User: The target is a DNA alkylation repair enzyme from Alphaproteobacteria.

Target sequence: MSEALQALCAALQAQGTAERADWDRQYHKSDLDHWGVKQPDLDKCVRAQAKLLSREEILTLAEALWQPPVWDCRIAAGKLLALPRVKASDALWKYLTRHLPEMTGWAVMDIHAKAAGKCLLADPGLLDEVEEWTREPSFWMRRAALVLTLPFAARGRDPERILGWAAGYVSDREWFIQKAIGWWLRTLSKHNPARVEEFLDAHGDQLMAVARREATKYLA

Starting minibinder sequence: MSPIDENFDWLRPMLNLYRSHTDPDDPKVKRFSAAFSAVASLYSRVASFASSGEDSSELEEELEDAIDLLMDMLFDLYDESFDDFFD

This is the structural model for those sequences.
Amino acid sequence: MSEALQALCAALQAQGTAERADWDRQYHKSDLDHWGVKQPDLDKCVRAQAKLLSREEILTLAEALWQPPVWDCRIAAGKLLALPRVKASDALWKYLTRHLPEMTGWAVMDIHAKAAGKCLLADPGLLDEVEEWTREPSFWMRRAALVLTLPFAARGRDPERILGWAAGYVSDREWFIQKAIGWWLRTLSKHNPARVEEFLDAHGDQLMAVARREATKYLA
Amino acid sequence: MSPIDENFDWLRPMLNLYRSHTDPDDPKVKRFSAAFSAVASLYSRVASFASSGEDSSELEEELEDAIDLLMDMLFDLYDESFDDFFD
């Protein structure tokens, strides 16, 4: 496993630039080191490395990618776990919940949403754990309840529990919370535009413009 | 520090980075710079209303909208985001 970690890190560093790293650090609101790898190049490196590994080795590599204090490694871990051949498992869920408090900023959390969806869609009982995050003092944790459940919105599946959480956030003036409400509603609107209109009728006057703009993007 | 203060503090170094790395006459950079100046002006006006004891709620809504527009422009300038991850 150390060999796979070293190989992926070397490939990533070969693609990065110092100038891009400076942009990335500021843009992602991140205190981590950045190697300045553009997302398409990061995707290519991840896919190339994953072809050499079993499903079990992919999860082990994703865990190991948390050892370097490097943003690009955290993104690579999320991209690995998003690959279609990585399936829901107790180990995957434990990975997500173990590292979730360290997913500060928006991007590392967002890239893990597909992996979270695999687990949550396979076992919706795990939503009881996600609901506890809605009461956390960190807004990144409260945001996680919306972002990691986006796969429900993307399928139009059982949205009412998560919409209840979003309704509890409508007066929160944190831009990233409002953006997450808007993102969830936008994603749902592809399957159930009437329900999104209903939410906006009930709560729209409490929302920030970002939430309303995102939510209506595909309605008009 | 308020969410508005934190977001404005985040956007300021981004403007400086774009100015130092791009042609200042680039239309996207010029639009971002103008939007930032509008936010800075609204920020001053909100502070002025608050210090005088006047109701600043309408200006605060304008400021939130202006910051949101500025963030959209930043995402456009950056040309990479996760917004479409589930589209």

Advisor: Every structure and outcome discussed here is predicted, and none is measured.

User: Does His21Tyr/Asp84Lys give stronger binding than the starting design?

Advisor: No, predicted binding weakens, so the starting design stays. Binder His21, in helix 1, rests against target Glu19 and Trp23, while binder Asp84 only grazes target Arg186. A lysine there might repel that arginine, but the variant has no reliable pose to show this.

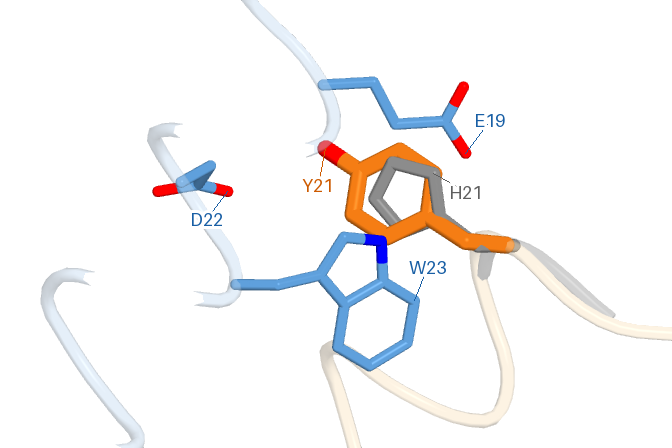
His21Tyr laid onto the earlier pose, with the old side chain gray, the new one orange, and target Glu19, Asp22 and Trp23 blue. Here and below, any dashes link polar atoms that lie close in one sampled model; the description keeps to bonds found in a majority of the models.

User: Is Leu74Ala/Phe85Leu/Asp87Ser likely to hurt the interaction?

Advisor: Yes, it is predicted to hurt. Binder Leu74 touches target Tyr27, Phe85 lies on target Ile111 and Lys114, and Asp87 forms a salt bridge with target Arg186 and a hydrogen bond with Tyr218. The new contacts are uncertain, but smaller side chains and a lost charge could loosen these attachments.

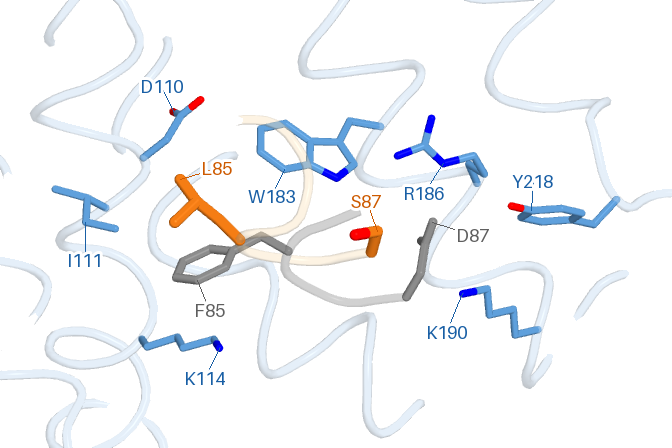
Phe85Leu/Asp87Ser near target Ile111, Lys114, Arg186 and Tyr218.

User: Does Tyr18Phe/Tyr78Leu impair binding?

Advisor: Yes, predicted binding is severely impaired. Binder Tyr18 leans on target Trp23. Binder Tyr78, in the tail after helix 3, sits among target Arg20, Trp23 and Tyr27 and hydrogen-bonds to Arg20 and Asp24. Leucine has no hydroxyl and may suit this partly polar site poorly, though no dependable pose emerges.

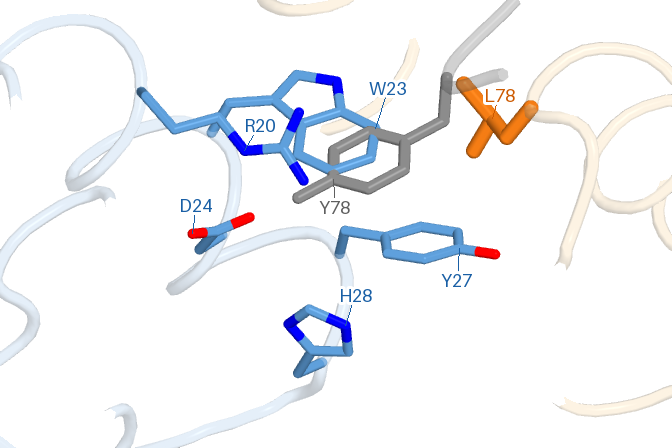
Tyr78Leu among target Arg20, Trp23, Asp24 and Tyr27.

User: Does Trp10Ser/Asp72Trp/Phe82Ile strengthen binding?

Advisor: No, computed binding is far weaker. Binder Trp10 covers target Tyr27, Lys29 and Phe176, Asp72 pairs with target Arg213, and Phe82 nestles by target Trp106, Ala107 and Ile111. The variant cannot be placed with confidence. Lost aromatic packing or the new bulk beside Arg213 could be responsible.

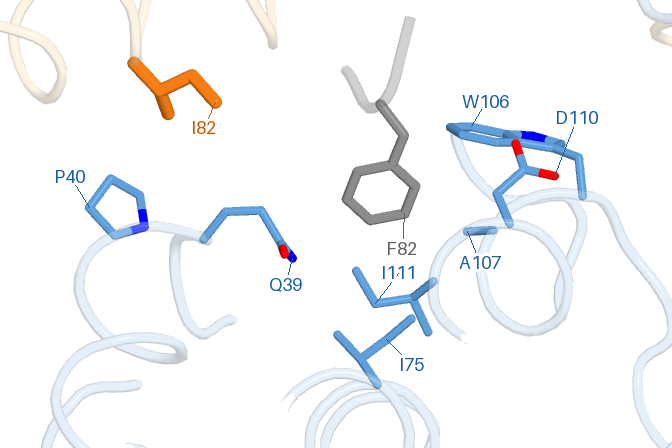
Phe82Ile laid onto the earlier pose, near target Trp106, Ala107 and Ile111.

User: Is Tyr18Phe/Asp72Ser/Asp83Glu likely to harm the interaction?

Advisor: No, the predicted interaction stays about the same, and the changes are not kept. Binder Phe18 still touches target Trp23, and Ser72 replaces the salt bridge to target Arg213 with a hydrogen bond. Binder Glu83 keeps the bridge to target Lys179 and adds one to Arg186, but loses its backbone hydrogen bonds. Since Phe18 is tolerated here, Tyr78Leu looks the likelier cause of the earlier Tyr18Phe/Tyr78Leu loss.

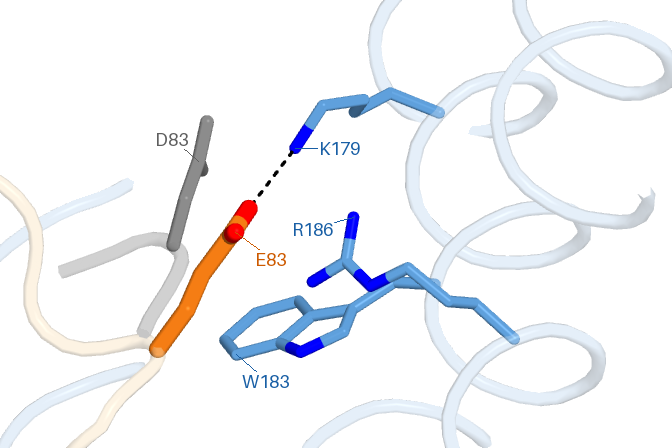
Asp83Glu beside target Lys179, Trp183 and Arg186.

User: Does His21Glu/Glu80Tyr impair binding?

Advisor: Yes, modelled binding suffers greatly. Binder Glu80 forms a salt bridge with target Arg20 and hydrogen-bonds to the backbone of Gln39. Tyrosine removes that charge, while binder Glu21 would put an acid near target Glu19. Either could hurt, and there is no trustworthy pose to check.

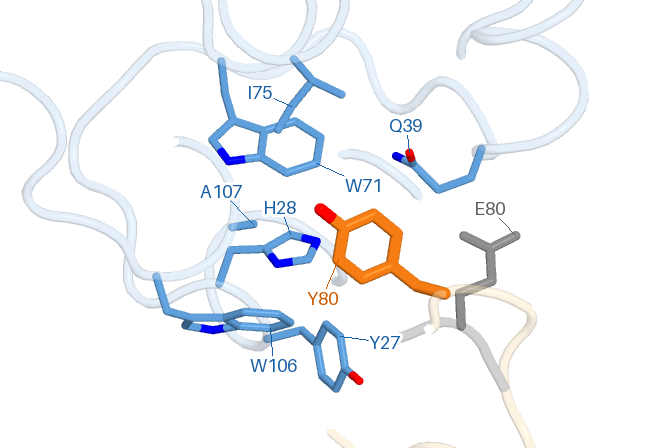
Glu80Tyr near target Tyr27, His28, Gln39 and Trp106.

User: Does Trp10Tyr/His21Tyr/Tyr78Ser bring stronger binding?

Advisor: Yes, predicted binding is much stronger, making this the best design so far. Binder Tyr10 keeps tryptophan's contacts with target Tyr27 and Lys29, leaves Phe176 and hydrogen-bonds to the Tyr27 backbone. Binder Tyr21 shifts from target Glu19 to Arg20 and adds a hydrogen bond to Trp23. Binder Ser78 trades its bonds to target Arg20 and Asp24 for one to Tyr27, so a hydroxyl may matter more there than a ring. No single change can take the credit, and all three carry forward.

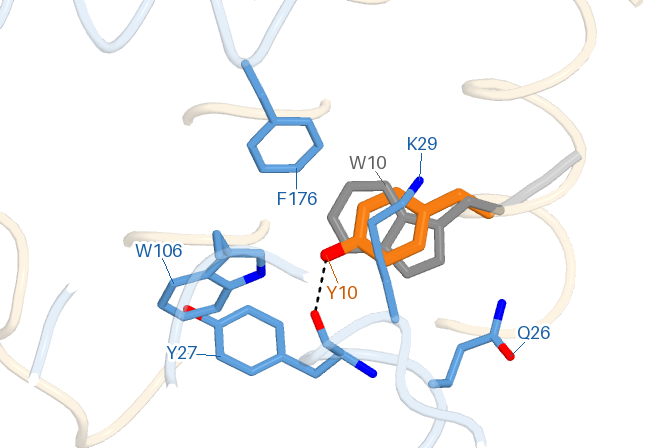
Trp10Tyr beside target Gln26, Tyr27, Lys29 and Phe176.

User: Is Phe75Leu/Glu80Lys likely to hurt the interaction?

Advisor: Yes, a large loss is expected. Binder Leu75, in helix 3, touches the same target aromatics as phenylalanine: Tyr27, Trp106, Trp175 and Phe176. Binder Lys80, however, loses glutamate's links to target Arg20, His28 and Gln39 and finds no lasting partner. Reversing the charge beside an arginine is the more plausible cause.

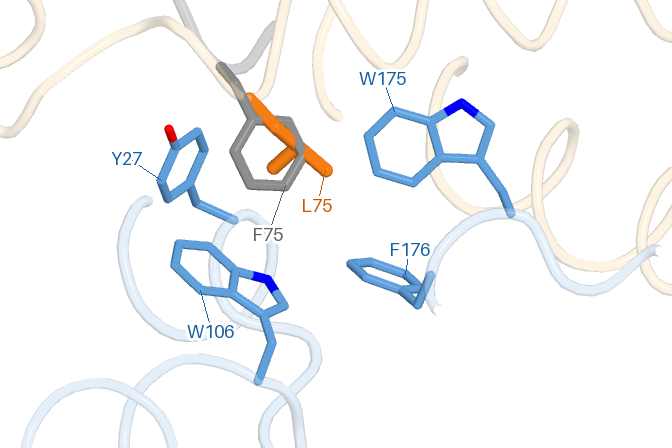
Phe75Leu among target Tyr27, Trp106, Trp175 and Phe176.

User: Does Tyr10Arg/Phe75Tyr/Phe85Met impair binding?

Advisor: Yes, predicted binding falls sharply. No convincing pose results, so the old contacts are the only guide. Binder Arg10 would bring positive charge toward target Lys29, Tyr75 would push a hydroxyl into the target's aromatic cluster, and Met85 would replace the ring on target Ile111 and Lys114. Their effects cannot be separated.

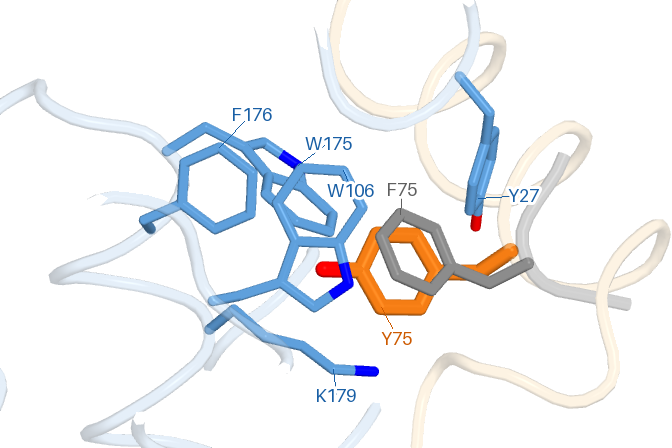
Phe75Tyr near target Tyr27, Trp106, Trp175 and Phe176.

User: Does Asp72Thr/Phe85Leu bind more strongly than the best design so far?

Advisor: Yes, stronger binding is predicted, and both changes are kept. Binder Thr72 holds target Arg213 by a hydrogen bond instead of a salt bridge, and being neutral may relieve repulsion from target Glu214. The similarly neutral Ser72 brought no net gain alongside other changes, so this is tentative. Binder Leu85 stays on target Lys114 but leaves Ile111, while binder Phe82 gains contact with target Ile75.

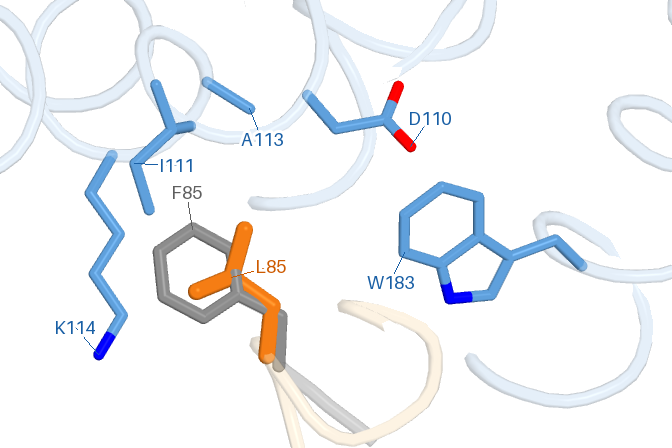
Phe85Leu near target Asp110, Ile111 and Lys114.

User: Is Tyr10Leu/Ser78Val/Glu80His likely to damage the interaction?

Advisor: Yes, the predicted damage is large. Binder Tyr10 and Ser78 both hydrogen-bond with target Tyr27, and binder Glu80 pairs with target Arg20. The variant's placement is unresolved, but removing both hydroxyls and the acid plausibly dismantles this polar network.

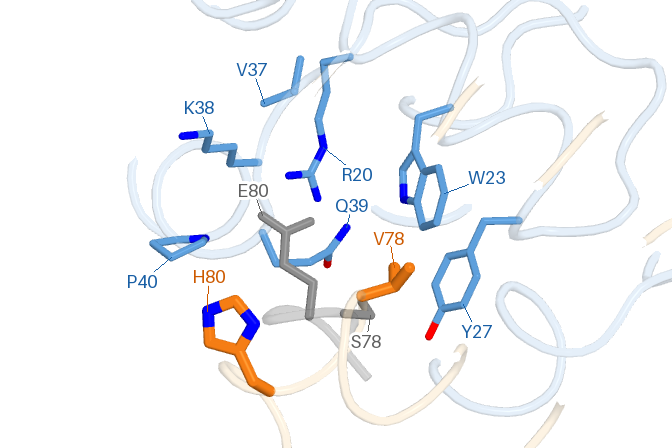
Ser78Val/Glu80His laid onto the earlier pose, near target Arg20, Tyr27 and Gln39.

User: Does Leu74Phe/Asp83Asn impair binding?

Advisor: Yes, computed binding is impaired. Binder Phe74 stays on target Tyr27 but swaps Trp23 for Trp106, and binder Tyr10 loses its packing against Tyr27. Binder Asn83 hydrogen-bonds to target Lys179 and Arg186 but cannot keep aspartate's salt bridge to Lys179. This basic patch may prefer an acid, although the larger ring at 74 could also contribute.

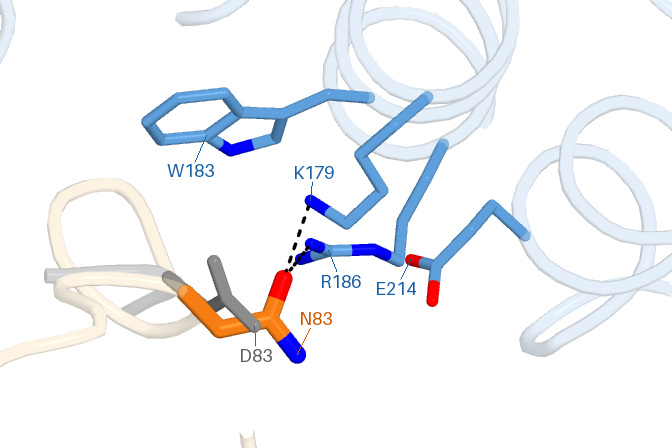
Asp83Asn beside target Lys179, Trp183, Arg186 and Glu214.

User: Does Asn7Phe/Phe75Tyr/Phe86Ile produce stronger binding?

Advisor: No, predicted binding weakens greatly. Binder Asn7 only brushes target Trp175, and Phe7 makes no stable contact. Binder Tyr75 stays on target Trp106 and Trp175 but exchanges packing on Tyr27 and Phe176 for Lys179. Binder Ile86 retains target Leu150, Pro151 and Ala154 and reaches Thr187, but loses Ala113 and Lys114. A poorer fit at either 75 or 86 could explain the drop.

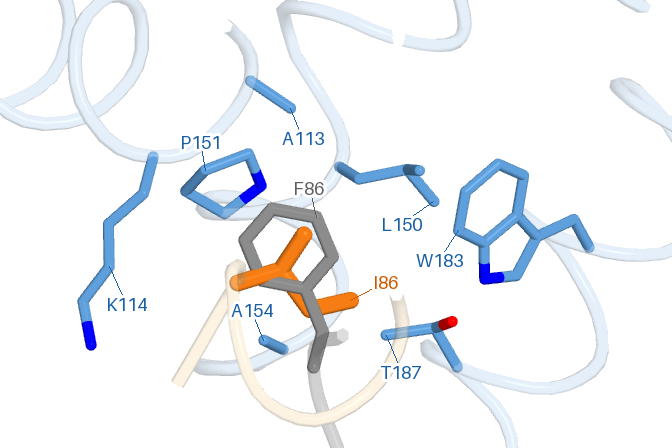
Phe86Ile among target Ala113, Lys114, Leu150, Pro151 and Ala154.

User: Is Glu6Arg/Tyr18Leu/Phe75Met likely to hurt the interaction?

Advisor: No, it is predicted to help, and all three changes join the best design so far. Binder Glu6 sits near the like-charged target Glu174, whereas Arg6 forms a salt bridge with it. Binder Leu18 still touches target Trp23, and the flexible Met75 keeps target Trp106, Trp175 and Phe176 while leaving Tyr27. Turning repulsion into attraction is a likely contributor, though no variant isolates it.

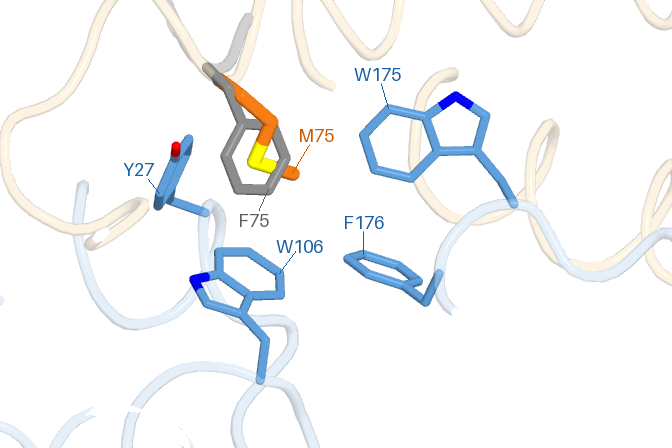
Phe75Met among target Tyr27, Trp106, Trp175 and Phe176.

User: Does Ser44Asp/Val46Ala/Met73Arg impair binding?

Advisor: Yes, predicted binding is heavily impaired. Binder positions 44 and 46 in helix 2 and 73 in helix 3 make no persistent target contact before or after, so direct contacts do not explain this. The changes might disturb the binder's own helix packing.

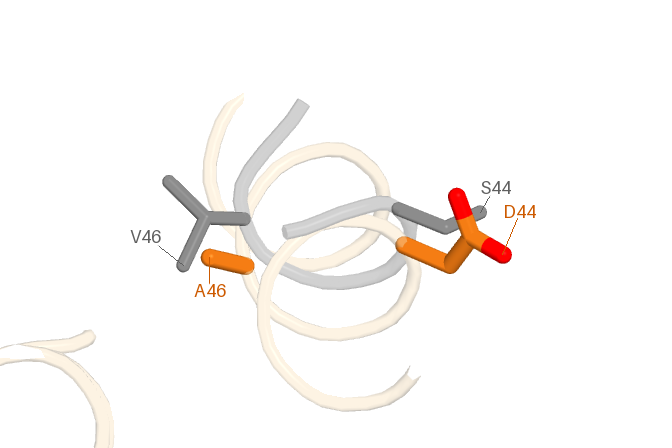
Ser44Asp/Val46Ala, with no target residue close enough to draw.

User: Which design is best overall?

Advisor: The one carrying Glu6Arg/Trp10Tyr/Tyr18Leu/His21Tyr/Asp72Thr/Phe75Met/Tyr78Ser/Phe85Leu. It is predicted to bind far better than the start, with a confidently modelled interface.

Final sequence: MSPIDRNFDYLRPMLNLLRSYTDPDDPKVKRFSAAFSAVASLYSRVASFASSGEDSSELEEELEDAIDLLMTMLMDLSDESFDDLFD

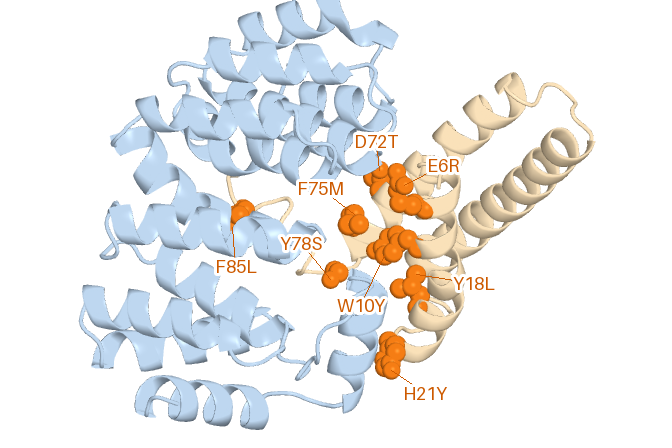
The final complex, with the target pale blue, the binder pale orange and side chains that differ from the start as orange spheres.

User: What does this target want from a binder?

Advisor: The predictions favor nonpolar packing on its aromatic residues: binder Met14, Leu17, Leu18 and Leu74 around target Trp23 and Tyr27, and binder Met71 and Met75 against target Trp175 and Phe176. In the binder's tail, Phe82, Leu85 and Phe86 cover the surface around target Ile111, Lys114 and Leu150. Hydroxyl-bearing residues suit the polar margins, with tyrosine at binder positions 10 and 21, threonine at 72 and serine at 78.

They also favor complementary charges: binder Arg6 opposite target Glu174, and acids at binder positions 64, 68, 80, 83 and 87 opposite target Arg173, Arg213, Arg20, Lys179 and Arg186, respectively.

They disfavor removing the tail's acids, especially Glu80, and placing leucine or valine at 78, tyrosine at 75, isoleucine at 82 or 86, or a nonaromatic residue at 10. Even changes away from the interface can be costly. Because every variant combines changes, each single-position preference remains an inference.